Designing a minibinder for a bacterial GIY-YIG domain

An exposed isoleucine marks this site on a bacterial GIY-YIG domain-containing protein. It projects from a helix carrying two glutamates, beside a strand rich in basic residues.

The target sequence is: MNSGAYQLYIKVKKDLRIRVGSLGVCFFPAGNYIYTGSAMKNLEQRIARHIEGAKKIHWHIDYLLSSKHAEIVKVRKYSSTERKECYYNQKILKKKGAFVPAKGFGSSDCRKCESHLVGIR

The starting minibinder, 73 residues long, is: LREITRRVRRAIARIKPRAKSVDEALRLAREEARRLLAAAGLPGMPFTIVPVYDGEDDDGDVRYPFFLRPHPQ

The two are predicted to dock like this:
């Protein structure tokens, strides 16, 4: 099965100000972040693309990962035939110390999530 | 550069841990990655091994793709 959700655990090594597409310039304090995404086909290839670095920008997360000060340190993969991105992201939003650096980041397909990129203090 | 990185990543992903711990498995994966990069003409290229966990279980089937940083000019 090569479909489901994934979470990128990202270390941001210094404070960043980055333009994120139509969201404009967003501020990312140095620290730890969890990004939740999904792919309903080619899930492992999607994860590999994020780790290797995108050649072309397609998603909000591509803007952040283009910085040399943002680094994926681990990934969790959740195989499923159902779309569970919002379900897993909601669990992250409820963590102690959770904060949203950029409203609408990666959440255009989810009406219940303020952001699919969550900082953890 | 991306094609060499992809080939090295695939070779590392085939390393099934016979290690006693995740930390030892990561050490072995880093050693293999250094060797494969050197053989590909990129000795000393900086990289990170990124573990990929399946589900909530940290001791599940772990994959070791790596994150290759561009060389400074």
């Amino acid at each position: 099965m090569n479909s489901g959700a994934y979470q990128l655990y990202i270390k941001v090594k210094k404070d960043l100000r980055i333009r994120v597409g139509s969201l404009g310039v967003c501020f990312f304090p140095a620290g730890n972040y969890i990004y939740t995404g999904s792919a309903m086909k080619n899930l492992e290839q999607r994860i590999a693309r994020h780790i290797e670095g995108a050649k072309k920008i397609h998603w909000h997360i591509d803007y952040l990962l283009s910085s040399k000060h943002a680094e994926i340190v681990k990934v969790r993969k959740y195989s499923s035939t159902e779309r569970k991105e919002c379900y897993y992201n909601q669990k992250i939003l409820k963590k102690k110390g959770a904060f949203v650096p950029a409203k609408g980041f990666g959440s255009s397909d989810c009406r219940k999530c303020e952001s699919h990129l969550v900082g953890i203090r | 550069l991306r094609e060499i990185t992809r080939r090295v990543r695939r070779a590392i992903a085939r390393i099934k841990p016979r290690a006693k711990s995740v930390d030892e498995a990561l050490r072995l994966a880093r050693e293999e990655a250094r060797r494969l990069l050197a053989a590909a003409g990129l000795p000393g290229m900086p990289f990170t091994i990124v573990p990929v966990y399946d589900g909530e279980d940290d001791d599940g089937d772990v994959r070791y793709p790596f994150f290759l940083r561009p060389h400074p000019q």

That isoleucine is target I51, and binder V50 and F67 rest against it. The binder's first strand pairs with the target strand through backbone hydrogen bonds to V75 and K77, while binder R9 and D58 form salt bridges with target E52 and R76, respectively. All structures and outcomes here come from computational prediction, with nothing measured at the bench. Replacements always refer to the binder, and each candidate is made from, and compared with, the best design so far.

The first candidate, P65L/F67I, scores above the starting design and is carried forward. Both positions lie on the second strand. Binder L65 grazes target E44, where the proline made no lasting contact, and I67 keeps the packing on target I51 while adding A48. The pose shifts: binder D54 gains a salt bridge to target K77, but G55 loses its backbone hydrogen bonds and D58 its salt bridge. Leucine generally suits a strand better than proline, which may help, though the two replacements cannot be separated here.

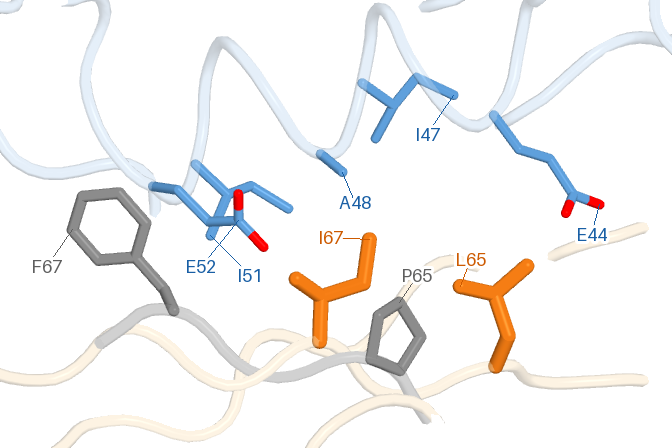
P65L/F67I near target E44, A48 and I51, with the old binder laid onto the new pose, old side chains in gray, new ones in orange and target residues in blue. Each close-up shows one of several predicted models, with close polar atoms joined by dashes; the text goes by what most predictions agree on, which may be fewer bonds.

V50R scores far below the best design so far. The valine, on the first strand, nestles against target I51 and K74; with arginine there is no reliable pose. A long, positive side chain is probably a poor fit between a hydrophobic residue and a lysine.

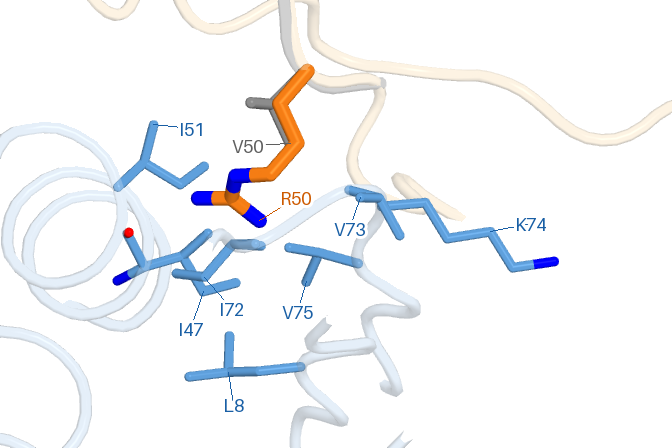
V50R overlaid on the earlier pose, among target I51, I72 and K74.

R9E/R69F also scores far below, and its placement on the target is uncertain. Binder R9, on the first helix, had paired with target E52, and loop residue R69 had leaned on target I51. Reversing the charge opposite a glutamate is a plausible cause, although the phenylalanine may contribute.

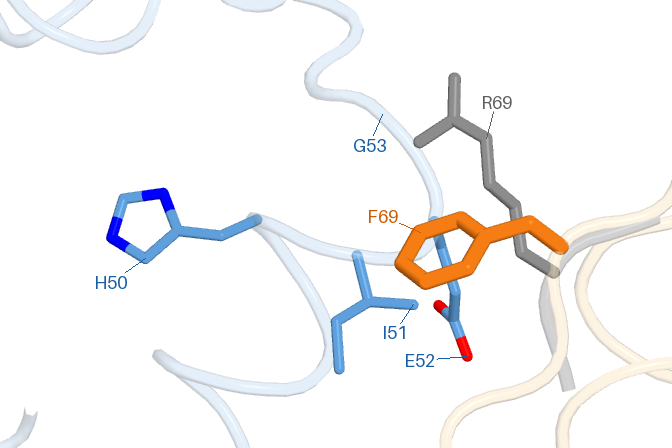
R69F overlaid on the earlier pose, beside target I51 and E52.

With D54W/R69Y, the candidate scores far below the best design so far and finds no convincing pose. Tryptophan cannot keep the salt bridge from first-strand D54 to target K77, and an aromatic ring again replaces the flexible arginine beside target I51. Either change could be responsible.

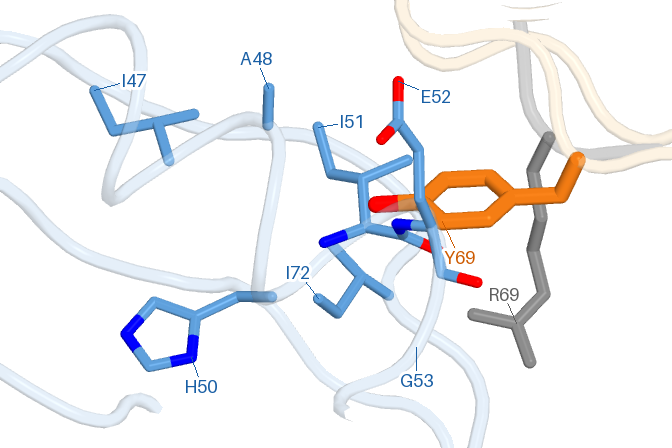
R69Y overlaid on the earlier pose, near target H50, I51 and E52.

P51M/L65K scores far below as well, leaving no trustworthy interface to inspect. Binder P51 had packed against target K74 and bonded to the V75 backbone, while L65 had skimmed target E44. Methionine could make the same backbone bond, so the loss may involve proline's shape and rigidity, or the new charge on the second strand.

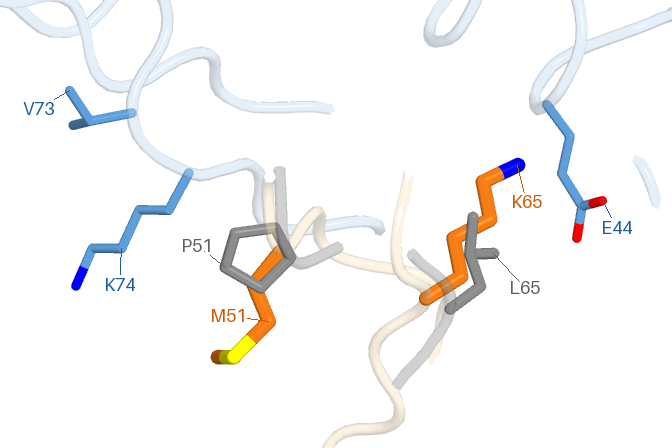
P51M/L65K overlaid on the earlier pose, with target E44, V73 and K74.

R2Q/Y53W scores below the best design so far. Glutamine removes a positive charge on the first helix near target K55, which ought to be harmless. On the first strand, W53 keeps the backbone bonds to target V75 and K77 but loses the tyrosine's packing against K74 and R76. The larger ring may fit those side chains poorly, and new contacts elsewhere, including a salt bridge from binder K16 to target E44, do not compensate.

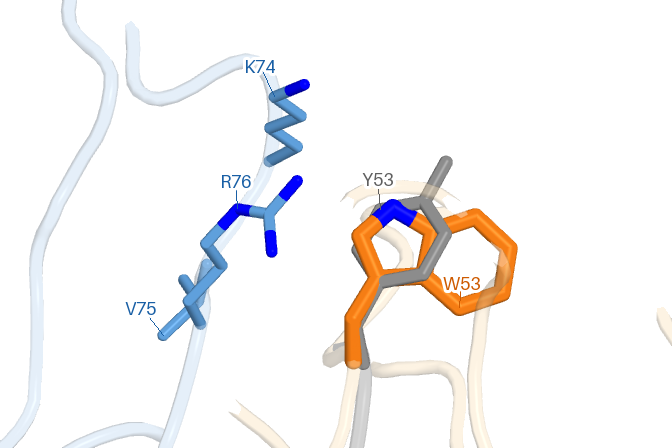
Y53W beside target K74, V75 and R76.

R2E/L68F scores about level with the best design so far and is not kept. The like-charge approach to target K55 disappears again, as does the light touch of second-strand L68 on target E52, and binder R69 moves from target I51 to E52. Since R2 appears dispensable here, Y53W is the likelier cause of the previous drop.

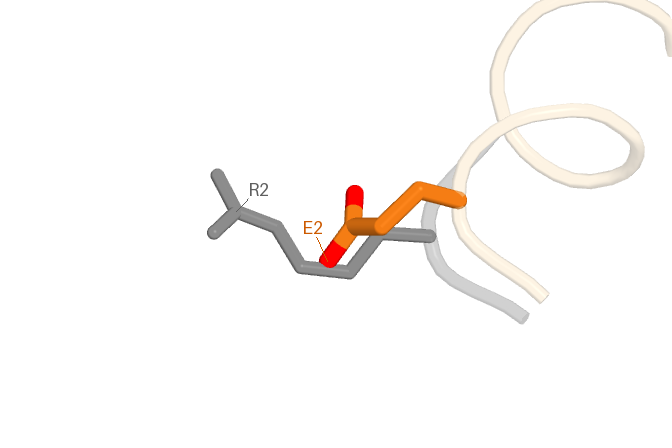
R2E, with the old binder laid onto the new pose and no target residue close enough to draw.

E56D/L68P scores above the best design so far and takes its place. Loop residue E56 had no stable partner, whereas the shorter aspartate lies against target Y78 and hydrogen bonds to it. Binder P68 only brushes target E52, as leucine did. The pose shifts, restoring the bonds from the binder's G55 backbone to target R76 and K77, and the salt bridge from D58 to R76. In exchange, binder D54 leaves target K77 and R69 stops packing on I51. A better-seated loop seems the likely gain, though either replacement could drive it.

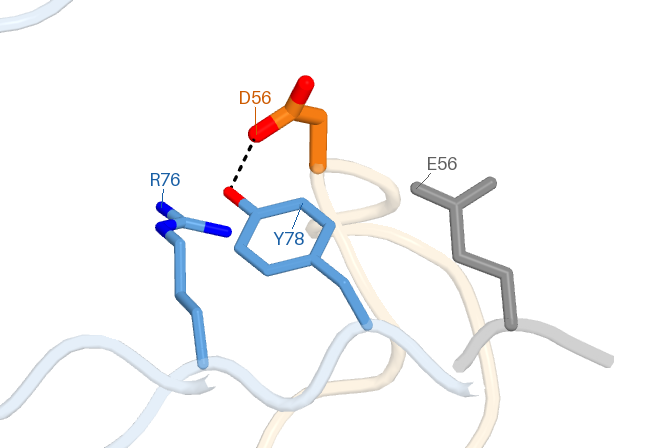
E56D near target R76 and Y78, with the old binder laid onto the new pose.

R63N scores about the same, so the arginine stays. On the second strand, R63 forms a salt bridge with target E44 but also sits near the positive target K77. Asparagine engages neither, and the lost attraction and relieved repulsion may cancel.

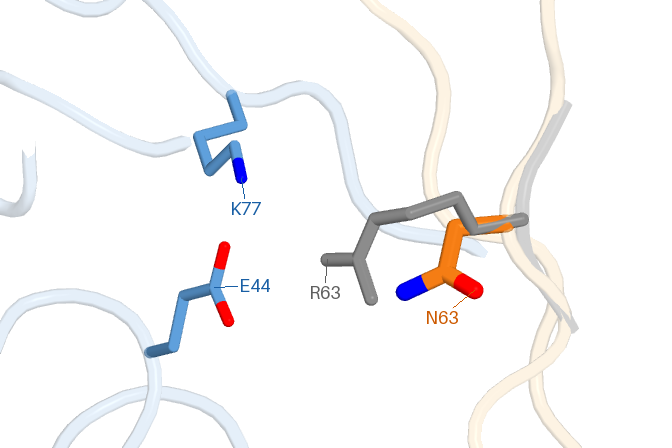
R63N with target E44 and K77.

The candidate Y53V/Q73T scores below the best design so far. Valine preserves the strand pairing but, like tryptophan, gives up the packing on target K74. At the binder's C terminus, threonine loses faint contacts with target S66 and K68, while elsewhere binder D54 regains its bridge to target K77. Both replacements of Y53 suggest that tyrosine's fit matters, although neither is tested alone.

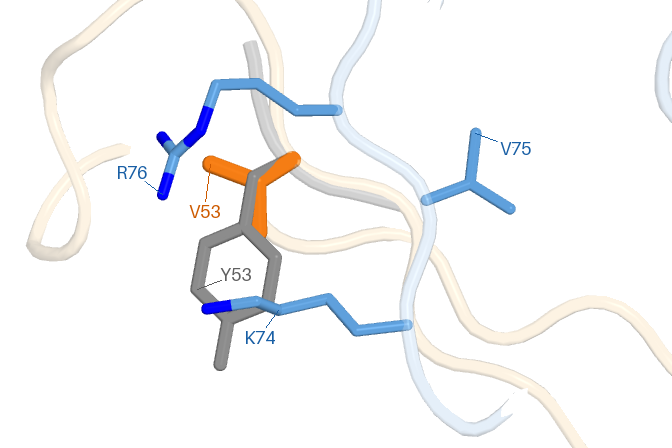
Y53V beside target K74, V75 and R76.

D58F, on its own, scores below the best design so far. The loop loses its salt bridge to target R76, and the phenylalanine finds no steady partner. Binder D56 also loses its hydrogen bond to target Y78. Binder Y53 now reaches R76, but that packing is apparently no substitute for a complementary charge.

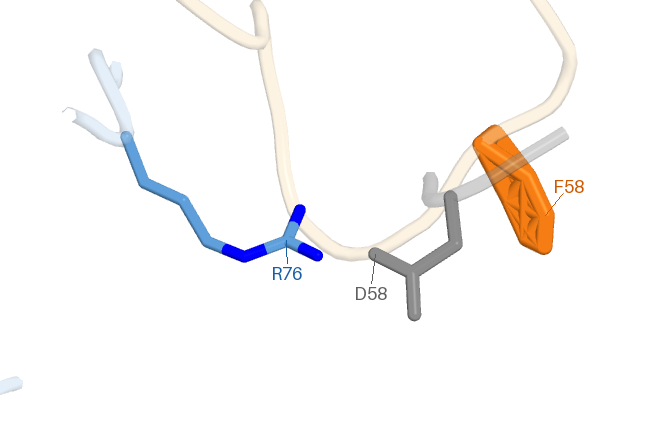
D58F with target R76.

V52F/G55D scores below the best design so far. On the first strand, F52 extends the valine's contact with target V75 to I47 and K77. In the loop, D55 keeps the backbone bond to target K77 and reaches Y78 and the S79 backbone, but drops glycine's bond to R76. Meanwhile binder V50 comes off target I51, and D56 loses its hydrogen bond to Y78. The larger side chains seem to buy new contacts at the expense of more useful ones.

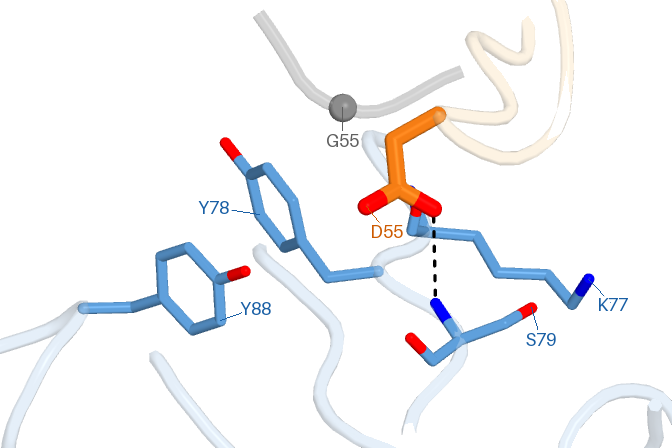
G55D near target K77, Y78 and S79.

D58Y likewise scores below. Tyrosine merely grazes target R76, which again picks up packing from binder Y53. This time the hydrogen bond from binder D56 to target Y78 survives, so the missing salt bridge is the best explanation common to both aromatic replacements.

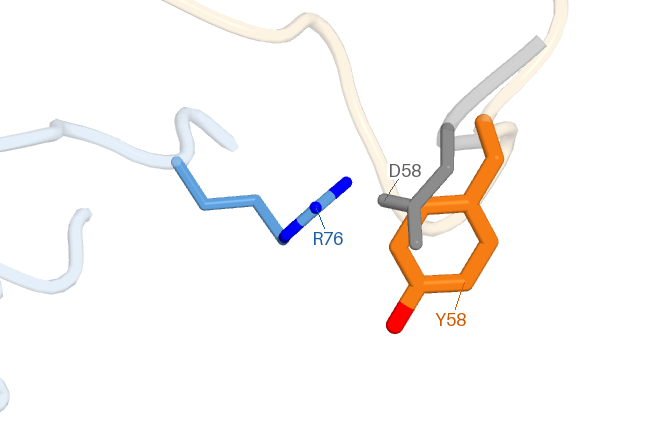
D58Y with target R76.

With G55Y/I67T, the candidate scores below the best design so far. Binder Y55 hydrogen bonds to target R76 and lies across R76 and Y78, while D56 loses its hold on Y78 altogether. Binder T67 keeps target I51 and E52 but no longer reaches A48. Crowding in the loop and a smaller, more polar residue against the helix could each be costly.

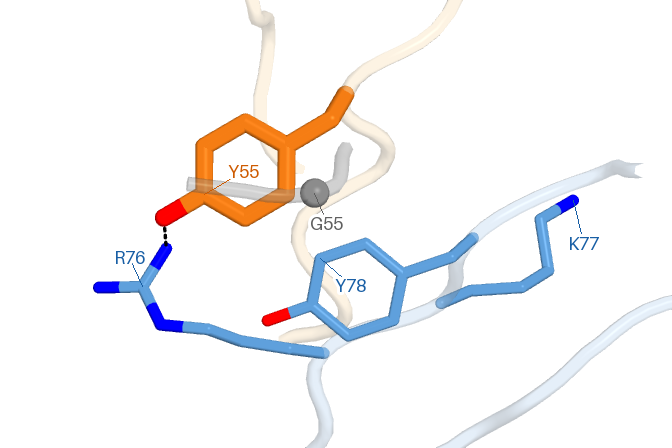
G55Y beside target R76, K77 and Y78.

V50T/D56F scores far below the best design so far, and no dependable pose emerges. Threonine is close to valine in shape but brings a hydroxyl to where binder V50 meets target I51 and K74. In the loop, phenylalanine cannot make the aspartate's hydrogen bond to target Y78. Either mismatch, or both together, could account for the fall.

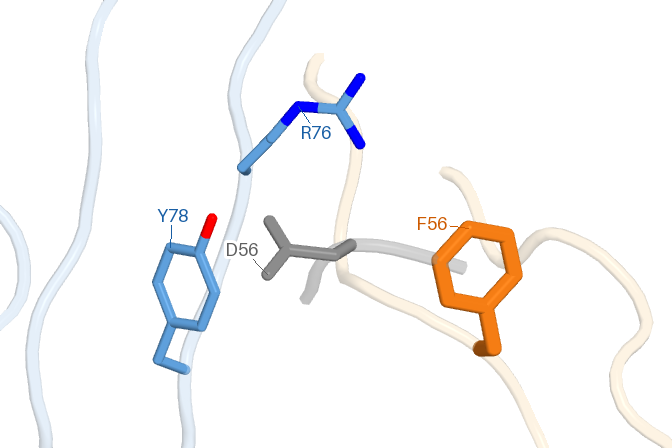
D56F overlaid on the earlier pose, near target R76 and Y78.

V8M/T48V scores above the best design so far, and both replacements are kept. Position 8, on the first helix, has no persistent target contact before or after, and position 48, on the first strand, just skims target I51 either way. Binder L65 and R69 actually lose contacts with target A48 and I51, respectively. The contacts do not explain this gain; better packing within the binder is one possibility.

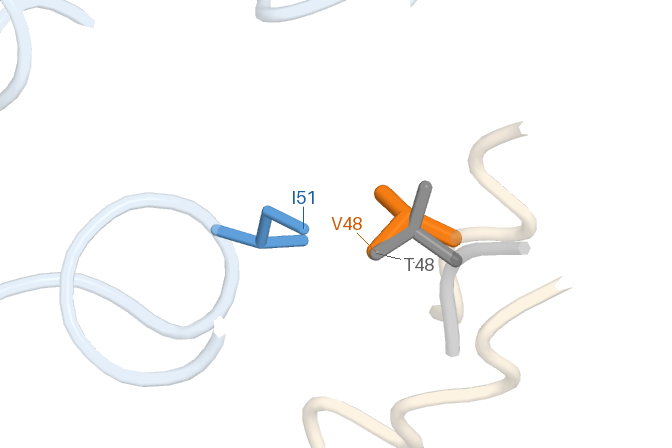
T48V beside target I51.

I67F scores above the best design so far and is kept, returning this second-strand position to its starting residue. The ring covers target A48 as well as I51 and E52, where the isoleucine by now reaches only the latter two. Binder L65 also settles against target I51, and binder R69 regains its hydrogen bond to that residue's backbone. The broader hydrophobic side chain seems to fit the helix face better. This suggests that P65L drove the first candidate's gain, although the surrounding binder has since changed.

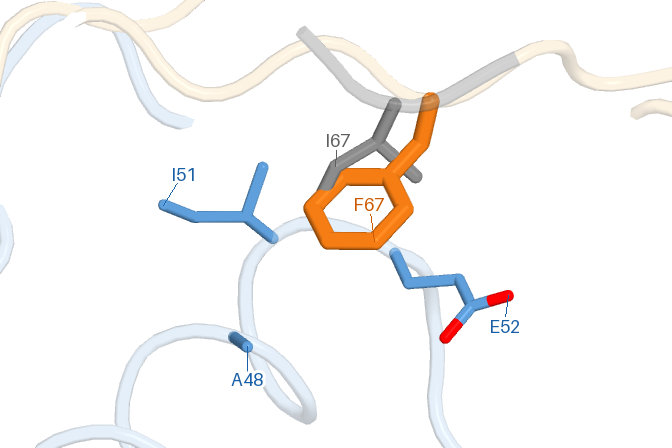
I67F with target A48, I51 and E52.

That last candidate is the best overall. It carries V8M/T48V/E56D/P65L/L68P, scores far above the starting design and has a confidently predicted interface.

Its sequence is: LREITRRMRRAIARIKPRAKSVDEALRLAREEARRLLAAAGLPGMPFVIVPVYDGDDDDGDVRYLFFPRPHPQ

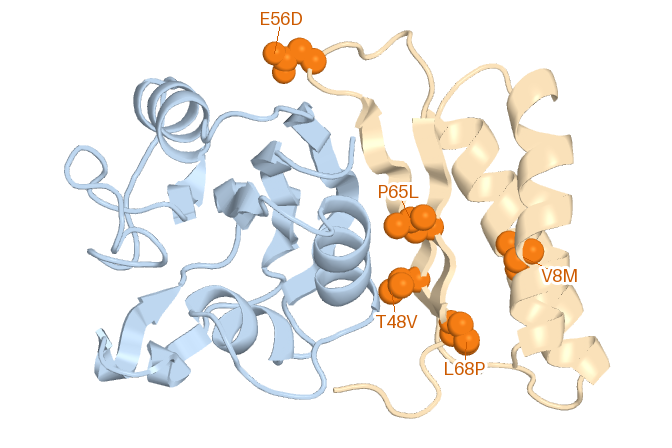
The whole final complex, with the target in pale blue, the binder in pale orange and the side chains that differ from the start as orange spheres.

The predictions favor a binder that pairs its backbone with target V75 and K77 and covers target I51 with hydrophobic side chains. On the binder's pairing strand, that means a small nonpolar residue at 50, with P51 and Y53 lying against target K74 and V52 against V75. On the second strand, phenylalanine at 67 is preferred to isoleucine, and leucine at 65 joins it on target I51, while binder R69 bonds to the backbone of the target helix. In the loop between the strands, the favored arrangement is glycine at 55, aspartate at 56 for target Y78, and aspartate at 58 for target R76. The salt bridge from binder R63 to target E44 appears optional.

The clearest things to avoid are arginine at binder position 50 and aromatic rings at 58, since each scores lower on its own. With less certainty, because they come in paired replacements, the predictions also disfavor polar or charged residues at 50, 65 and 67, aromatic rings at 52, 54, 55, 56 and 69, a negative charge at 9, and the loss of P51 or Y53.